A binder for the Mut7-C ubiquitin from Desulfallaceae faces a mixed chemical problem. The site sets nonpolar side chains on strands and a helix beside charged groups, and it trails into a glycine-rich tail that offers little but backbone.

Target sequence: MSSTGIFSVDVDLGVVLAKLVKAPGYQKPKITVSLTGPVTICHLVDYLGIPREYISFVTVNSEKKDWASSLGPGDKIILFPYITGG

Starting minibinder, 93 residues: SKKEKKRLKEEFKVLIDLVTNNYDPVVNENFSKEVLEELQKSLKKMKRKEKRLSKRMKKYGINSGKLKKLRKKAKKLMKALEKALKKKMKKLQ

Computed backbone of the complex, before any changes:
Amino acid sequence: MSSTGIFSVDVDLGVVLAKLVKAPGYQKPKITVSLTGPVTICHLVDYLGIPREYISFVTVNSEKKDWASSLGPGDKIILFPYITGG
Amino acid sequence: SKKEKKRLKEEFKVLIDLVTNNYDPVVNENFSKEVLEELQKSLKKMKRKEKRLSKRMKKYGINSGKLKKLRKKAKKLMKALEKALKKKMKKLQ
């Protein structure tokens, strides 16, 4: 079922991406985000203010998902950063 | 130089954070084969980054106990991540 009301997701940003979060109150490695659906991963990342170029891929409930994938109540999301520099 | 030593310390700290960032989910999640393969690719990039940082230490003649400790920690954590990934991949067979 598509989510249309208010729901929460858990997001594991890690230490690296947490430093890039622009949204107040969400600048920590593990956060819970209240959303009003329907919402995709793309919308979540934009809401947090993380530049997309720093994110390599995303998992939802241990599965790799595309940026356009819809989110639902209680989804566990992990953002994996790119490995750059050196 | 002092500036290059400071840069290298920061870059090794970022590498340690990146490795830890991947390690904790690998241990705690039941990732699909596809995700584990993506994380193996990330580990290869982490190893490449460590090698480039180590080359810069040598190139600039930097001899710092703190920097050597950070390098050793990064290498140890990457070995732990590699072991954890292999263990999880084996369980999927």

All structures and binding effects described here are computed predictions, and none has been measured.

At the start, the binder's first helix lies against target Val15, Val16 and Pro81. A connecting loop crosses target Ser62 and Ile78, and the second helix runs from target Lys64 and Phe57 past Ile83 to the terminal Gly86.

The first candidate changes asparagine 21 to methionine, lysine 45 to leucine and methionine 46 to isoleucine. In the first helix, Asn21 touches target Gly14 and hydrogen-bonds to the Val15 backbone, while the other two meet target Ile83 from the second helix. Were the binder to take on these edits, the predicted result would be essentially no change in binding. Met21 lies against target Asp12, Leu13, Gly14 and Pro81, and both other replacements still reach Ile83. Broader packing may offset the lost hydrogen bond. The starting design remains the running best.

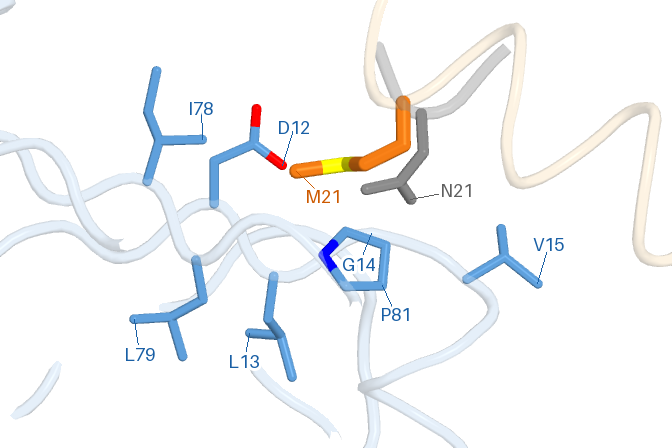
Asparagine 21 to methionine, with the old side chain gray, the new one orange, and target residues including Asp12, Gly14, Val15 and Pro81 blue. Dashes in these pictures mark polar contacts in a single prediction; the description keeps to bonds found in a majority of the models.

Next comes valine 14 to serine, at a first-helix position that only grazes target Val16. Predicted affinity for the target: maintained. Ser14 makes no lasting contact, though binder Lys49 picks up target Gly85 and Gly86. The valine probably contributes little, and the edit is not kept.

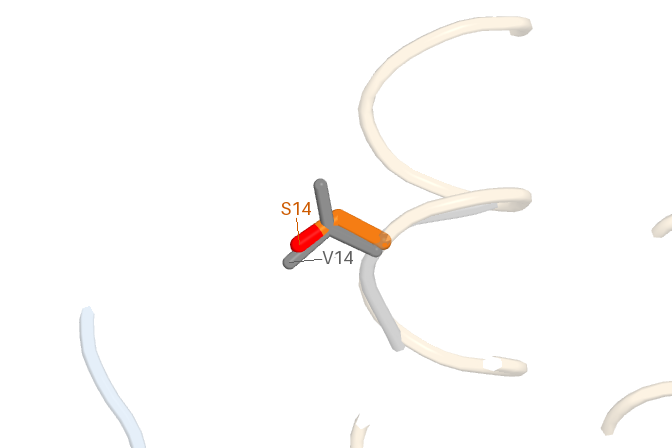
Valine 14 to serine, with no target residue near enough to draw.

Another candidate combines leucine 18 to phenylalanine, glutamate 34 to glutamine and glutamate 38 to valine. Leu18, in the first helix, sits among target Val16, Pro81 and Ile83. In the second, Glu34 touches target Lys64, and Glu38 forms a salt bridge with that lysine while resting on Phe57. With the running best as the baseline, the edits sharply lower computed affinity. Phe18 keeps only Ile83, Gln34 hardly reaches Lys64, and Val38 keeps Phe57 without the salt bridge. Removing both negative charges beside the lysine could be responsible, as could a poorly fitting ring at position 18.

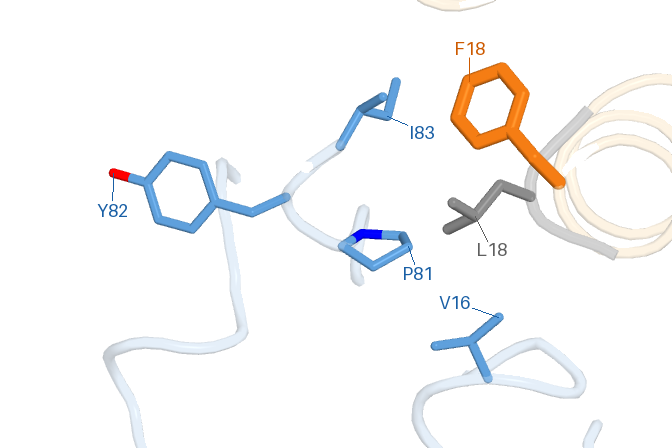
Leucine 18 to phenylalanine, beside target Val16, Pro81, Tyr82 and Ile83.

Valine 35 to tryptophan alters a second-helix residue that lies against target Thr59, Glu63 and Lys64. By the model's reckoning, this variant is a far weaker binder than the running best. No reliable bound arrangement emerges, so there are no new contacts to read. A plausible inference is that the large indole cannot fit where the helix runs close to the target.

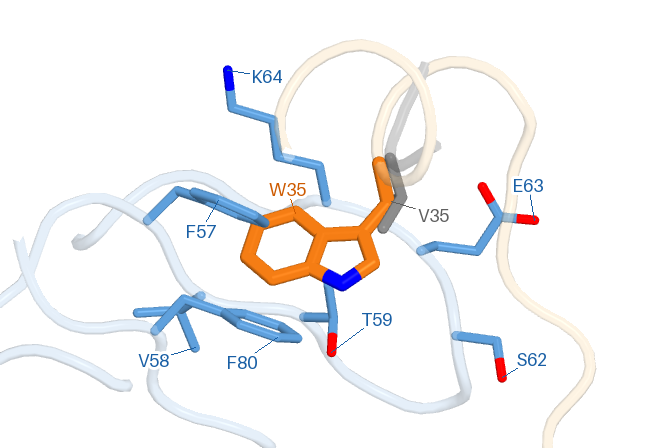
Valine 35 to tryptophan, overlaid on the earlier design's pose near target Phe57, Thr59, Glu63 and Lys64.

The next edits are glutamate 29 to arginine, phenylalanine 31 to valine and arginine 52 to lysine. In the loop, Glu29 hydrogen-bonds to target Ser62, touches Ile78 and pairs with Lys76, while Phe31 covers target Thr59, Ser62 and Ile78. Arg52, in the second helix, hydrogen-bonds to the backbone of target Gly85 and Gly86. When these edits enter the running best, predicted binding declines steeply. Arg29 and Lys52 merely brush the old partners, and Val31 retains only Ser62. A positive charge facing Lys76 and the missing aromatic ring are both likely costs, but their shares cannot be separated.

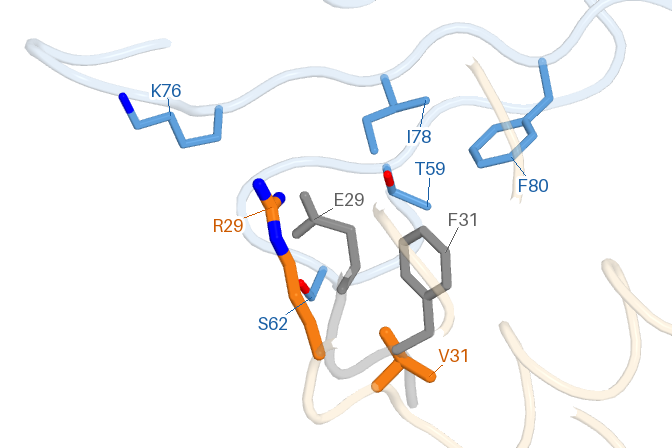
Glutamate 29 to arginine and phenylalanine 31 to valine, with target Thr59, Ser62, Lys76, Ile78 and Phe80.

Valine 14 to isoleucine returns to the position at the fringe of target Val16. Were the binder to adopt it, modelled binding would stay about the same. Ile14 finds no steady partner, and binder Glu29 loses its salt bridge to target Lys76. Since serine and isoleucine fare alike, this position seems peripheral. Valine stays.

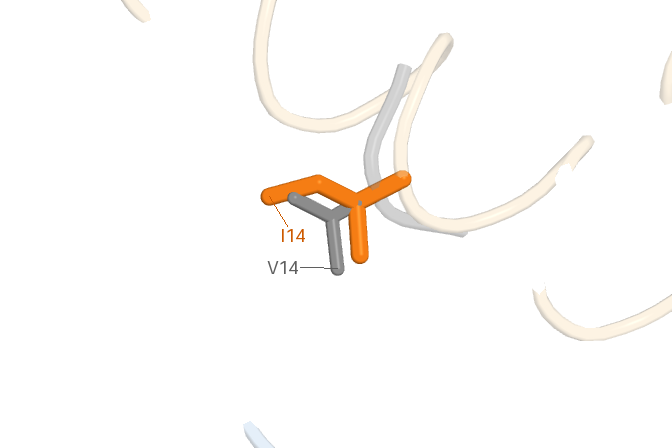
Valine 14 to isoleucine, with no target residue within drawing distance.

Glutamate 11 to serine comes with phenylalanine 31 to leucine and valine 35 to threonine. From the first helix, Glu11 hydrogen-bonds to the target Gly86 backbone, while Phe31 and Val35 cover the patch around target Thr59. Expected affinity for the target: much worse. Ser11 scarcely reaches Gly86, Leu31 holds only target Ser62, and Thr35 shifts to target Phe57. Binder Glu29 also loses its hydrogen bond to Ser62. Poorer nonpolar coverage of the strands is a likely cause, though no single edit is isolated.

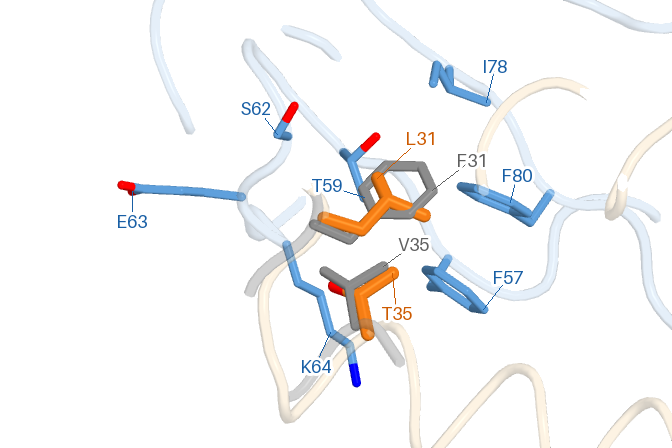
Valine 35 to threonine and phenylalanine 31 to leucine, near target Phe57, Thr59, Ser62 and Ile78.

Glutamate 38 to aspartate shortens the acid that meets target Phe57 and Lys64. Against the running best, the edit keeps predicted affinity near baseline. Asp38 preserves both the packing and the salt bridge, although some contacts elsewhere lapse. Charge may matter more than reach here. The edit is not carried forward.

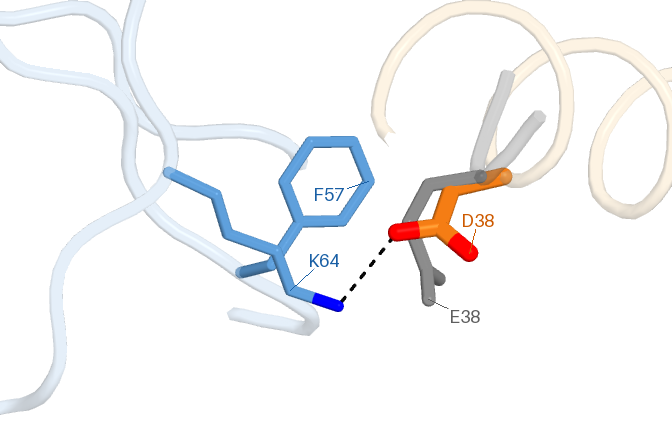
Glutamate 38 to aspartate, beside target Phe57 and Lys64.

The following candidate changes aspartate 17 to glycine, glutamate 29 to valine and leucine 53 to isoleucine. Asp17, in the first helix, rests on target Val15; Glu29 engages target Ser62, Lys76 and Ile78; and Leu53, in the second helix, touches target Gly86. The model rates this variant a weaker binder than the running best. Gly17 only skims target Val16, Val29 keeps just a packing contact with Ser62, and Ile53 has no stable partner. The loop's lost polar bonds may contribute, as may glycine's tendency to loosen a helix.

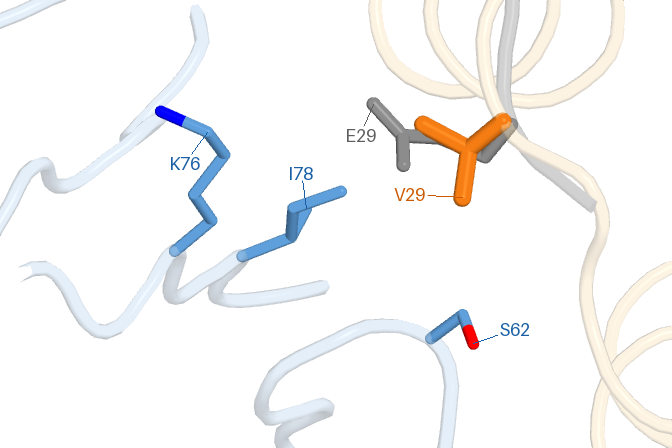
Glutamate 29 to valine, with target Ser62, Lys76 and Ile78.

Serine 42 to asparagine enlarges a second-helix residue that lightly brushes target Ile83. When it is introduced, computed binding holds steady. Asn42 now settles against Ile83, but binder Glu11 and Leu53 let go of target Gly86. Gain and loss may cancel, and the starting design is still the running best.

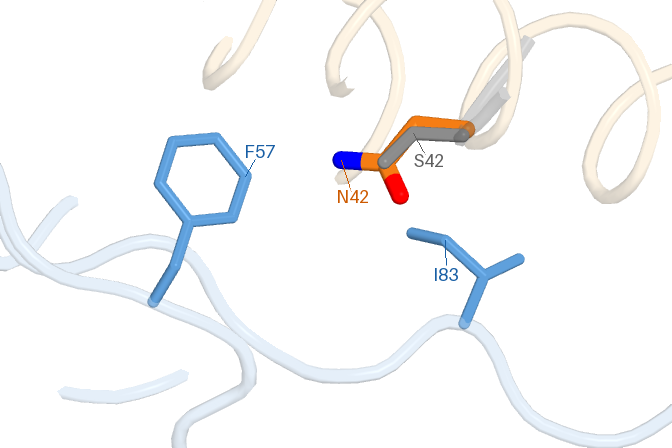
Serine 42 to asparagine, near target Phe57 and Ile83.

Proline 25 to asparagine falls late in the first helix, where the proline ring lies on target Ile78 and Phe80. Were the binder to take on this edit, the predicted result would be an improvement in binding. Asn25 touches only Ile78, and binder Asn21 loses its hold on target Gly14 and Val15, so the contacts do not explain the gain. Replacing proline restores a backbone NH and may relax the helix. This candidate becomes the running best.

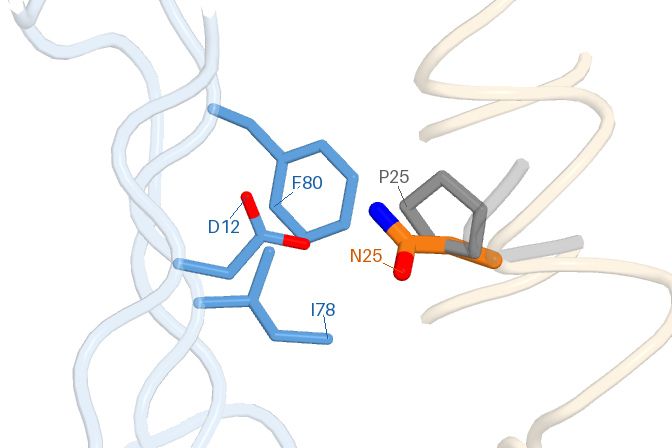
Proline 25 to asparagine, with target Asp12, Ile78 and Phe80.

On that background come valine 14 to lysine, valine 35 to glutamine and arginine 56 to histidine. Val35 sits against target Thr59, Glu63 and Lys64, whereas Val14 and the second helix's Arg56 only graze target Val16 and Gly86, respectively. Predicted affinity for the target: greatly worsened. The model cannot place this binder with confidence. Suspicion falls on the longer, polar Gln35, given the tryptophan result, but the other edits may contribute.

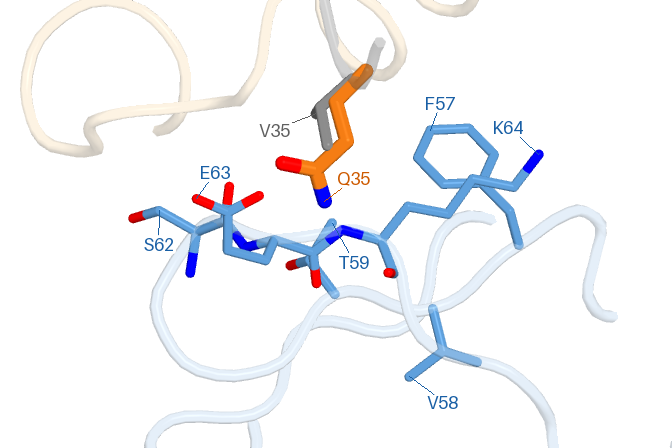
Valine 35 to glutamine, overlaid on the earlier design's pose near target Phe57, Thr59, Glu63 and Lys64.

Methionine 46 to proline replaces a partner of target Ile83 within the second helix. Relative to the running best, it lowers modelled affinity by a wide margin. Pro46 still touches Ile83, while binder Glu34 loses a salt bridge that it makes to target Lys64 in the running best. Proline probably distorts the helix, which would fit the tolerance of isoleucine here in the first candidate.

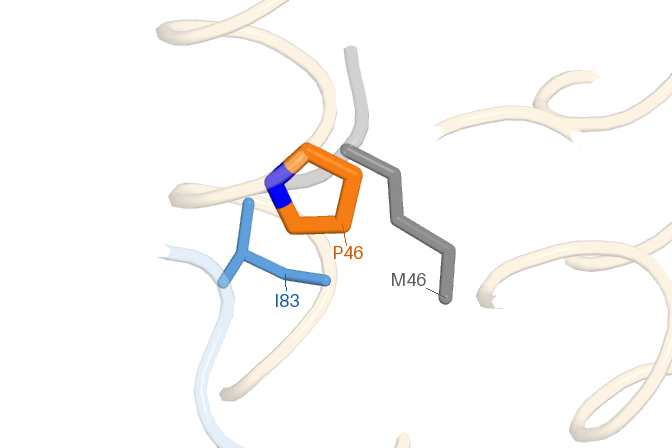
Methionine 46 to proline, beside target Ile83.

Leucine 18 to glutamine puts an amide where the leucine now contacts target Val16 and Ile83. By the model's reckoning, the variant is about as good a binder as the running best. Gln18 keeps Val16, gives up Ile83 and hydrogen-bonds to the backbone of target Tyr82. This looks like an even trade of packing for a polar bond, and the running best is unchanged.

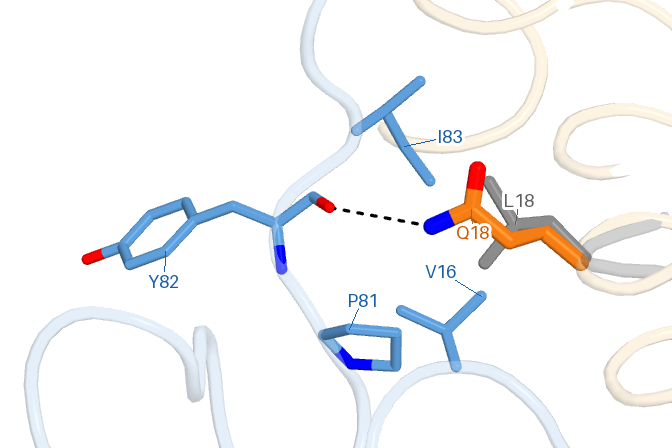
Leucine 18 to glutamine, among target Val16, Pro81, Tyr82 and Ile83.

Next are glutamate 11 to lysine, glutamate 34 to tryptophan and lysine 49 to leucine. Glu11 and the second helix's Lys49 hydrogen-bond to the target backbone at Gly86 and Thr84, respectively, and Glu34 pairs with target Lys64. With these edits in the running best, predicted binding stays level. Lys11 and Leu49 make only glancing contact with the tail, while Trp34 lies across target Phe57 and Lys64. Either the lost polar bonds are worth little or the new aromatic packing compensates. None of these edits is kept.

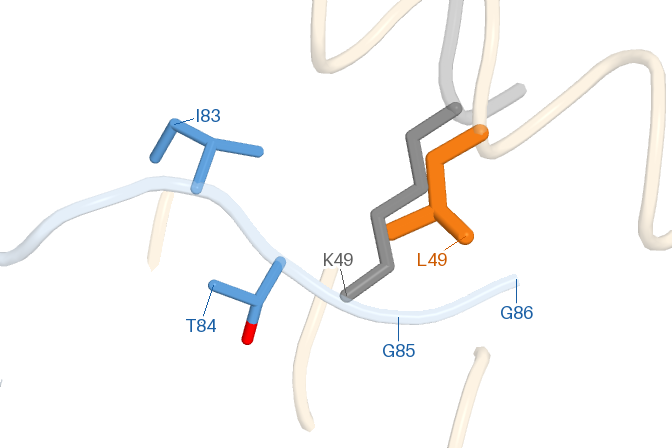
Lysine 49 to leucine, along target Ile83, Thr84, Gly85 and Gly86.

Leucine 18 to glutamine now appears with asparagine 21 to histidine and lysine 45 to arginine. Leu18 touches target Val16 and Ile83, Lys45 also meets Ile83, and Asn21 only skirts target Asp12 and Gly14. Were the binder to take on all three, binding would be expected to improve. Gln18 bonds to the target Tyr82 backbone while keeping both old partners, and Arg45 stays on Ile83. His21 fits against target Asp12, Gly14 and Phe80 and hydrogen-bonds to the Leu79 backbone, and binder Asn25 gains a hydrogen bond to Asp12. Histidine's ring can pack and hydrogen-bond at once, which may suit this partly polar spot. Gln18 alone is neutral, so the gain appears to need at least one of its companions. All three pass into the running best.

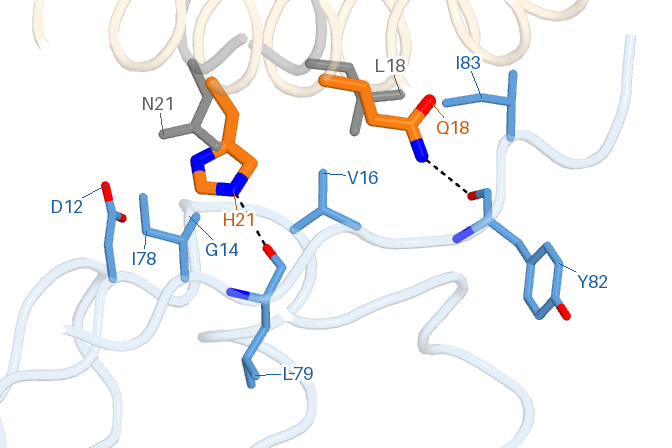
Asparagine 21 to histidine and leucine 18 to glutamine, near target Asp12, Gly14, Val16, Leu79 and Tyr82.

Phenylalanine 31 to tyrosine adds a hydroxyl to the loop ring that now covers target Thr59, Ser62, Ile78 and Phe80. Computed affinity for the target: worsened. Tyr31 keeps Thr59 and Ser62 but leaves Ile78 and Phe80, and a backbone hydrogen bond between binder Ser32 and target Ser62 disappears. The hydroxyl probably sits poorly against the nonpolar patch and displaces the loop. Phenylalanine stays.

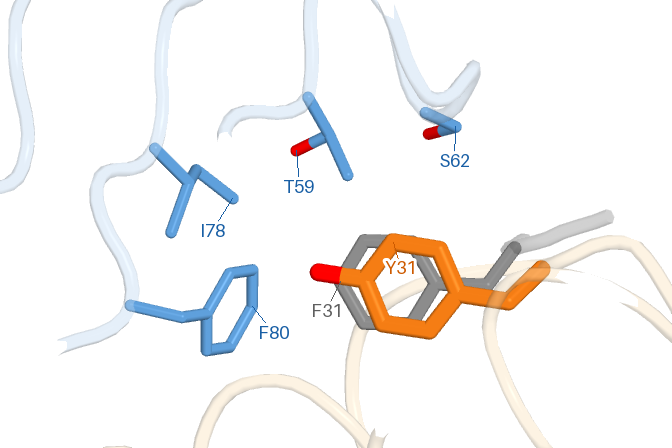
Phenylalanine 31 to tyrosine, with target Thr59, Ser62, Ile78 and Phe80.

The best design overall carries leucine 18 to glutamine, asparagine 21 to histidine, proline 25 to asparagine and lysine 45 to arginine. It is predicted to bind better than the start, with a confidently modelled interface.

Final sequence: SKKEKKRLKEEFKVLIDQVTHNYDNVVNENFSKEVLEELQKSLKRMKRKEKRLSKRMKKYGINSGKLKKLRKKAKKLMKALEKALKKKMKKLQ

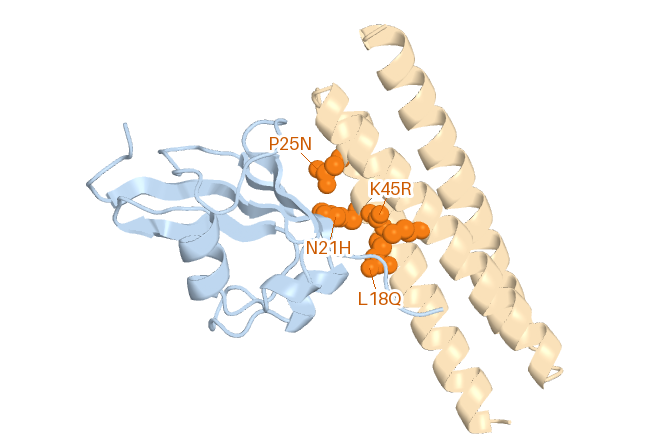
The whole final complex, with the target pale blue, the binder pale orange and side chains that differ from the start as orange spheres.

The predictions favor a binder that covers the target's strands with phenylalanine at position 31 and a compact nonpolar residue, valine, at 35. Every candidate that alters either fares worse, though only tyrosine and tryptophan are tested alone. Acids at binder positions 29 and 38, facing target Lys76 and Lys64, also appear preferred, although they are removed only in combined edits; at 38, aspartate serves about as well as glutamate. In the first helix, the favored set is Gln18, His21 and Asn25, polar side chains that pack while hydrogen-bonding to the target's Tyr82 and Leu79 backbone and to Asp12.

Binder positions 14, 42 and 45 allow some variety, and the tail hydrogen bonds from positions 11 and 49 seem negotiable. The predictions argue against proline at helical positions 25 and 46, bulk or probably polarity at 35, and a hydroxyl or probably a smaller side chain at 31.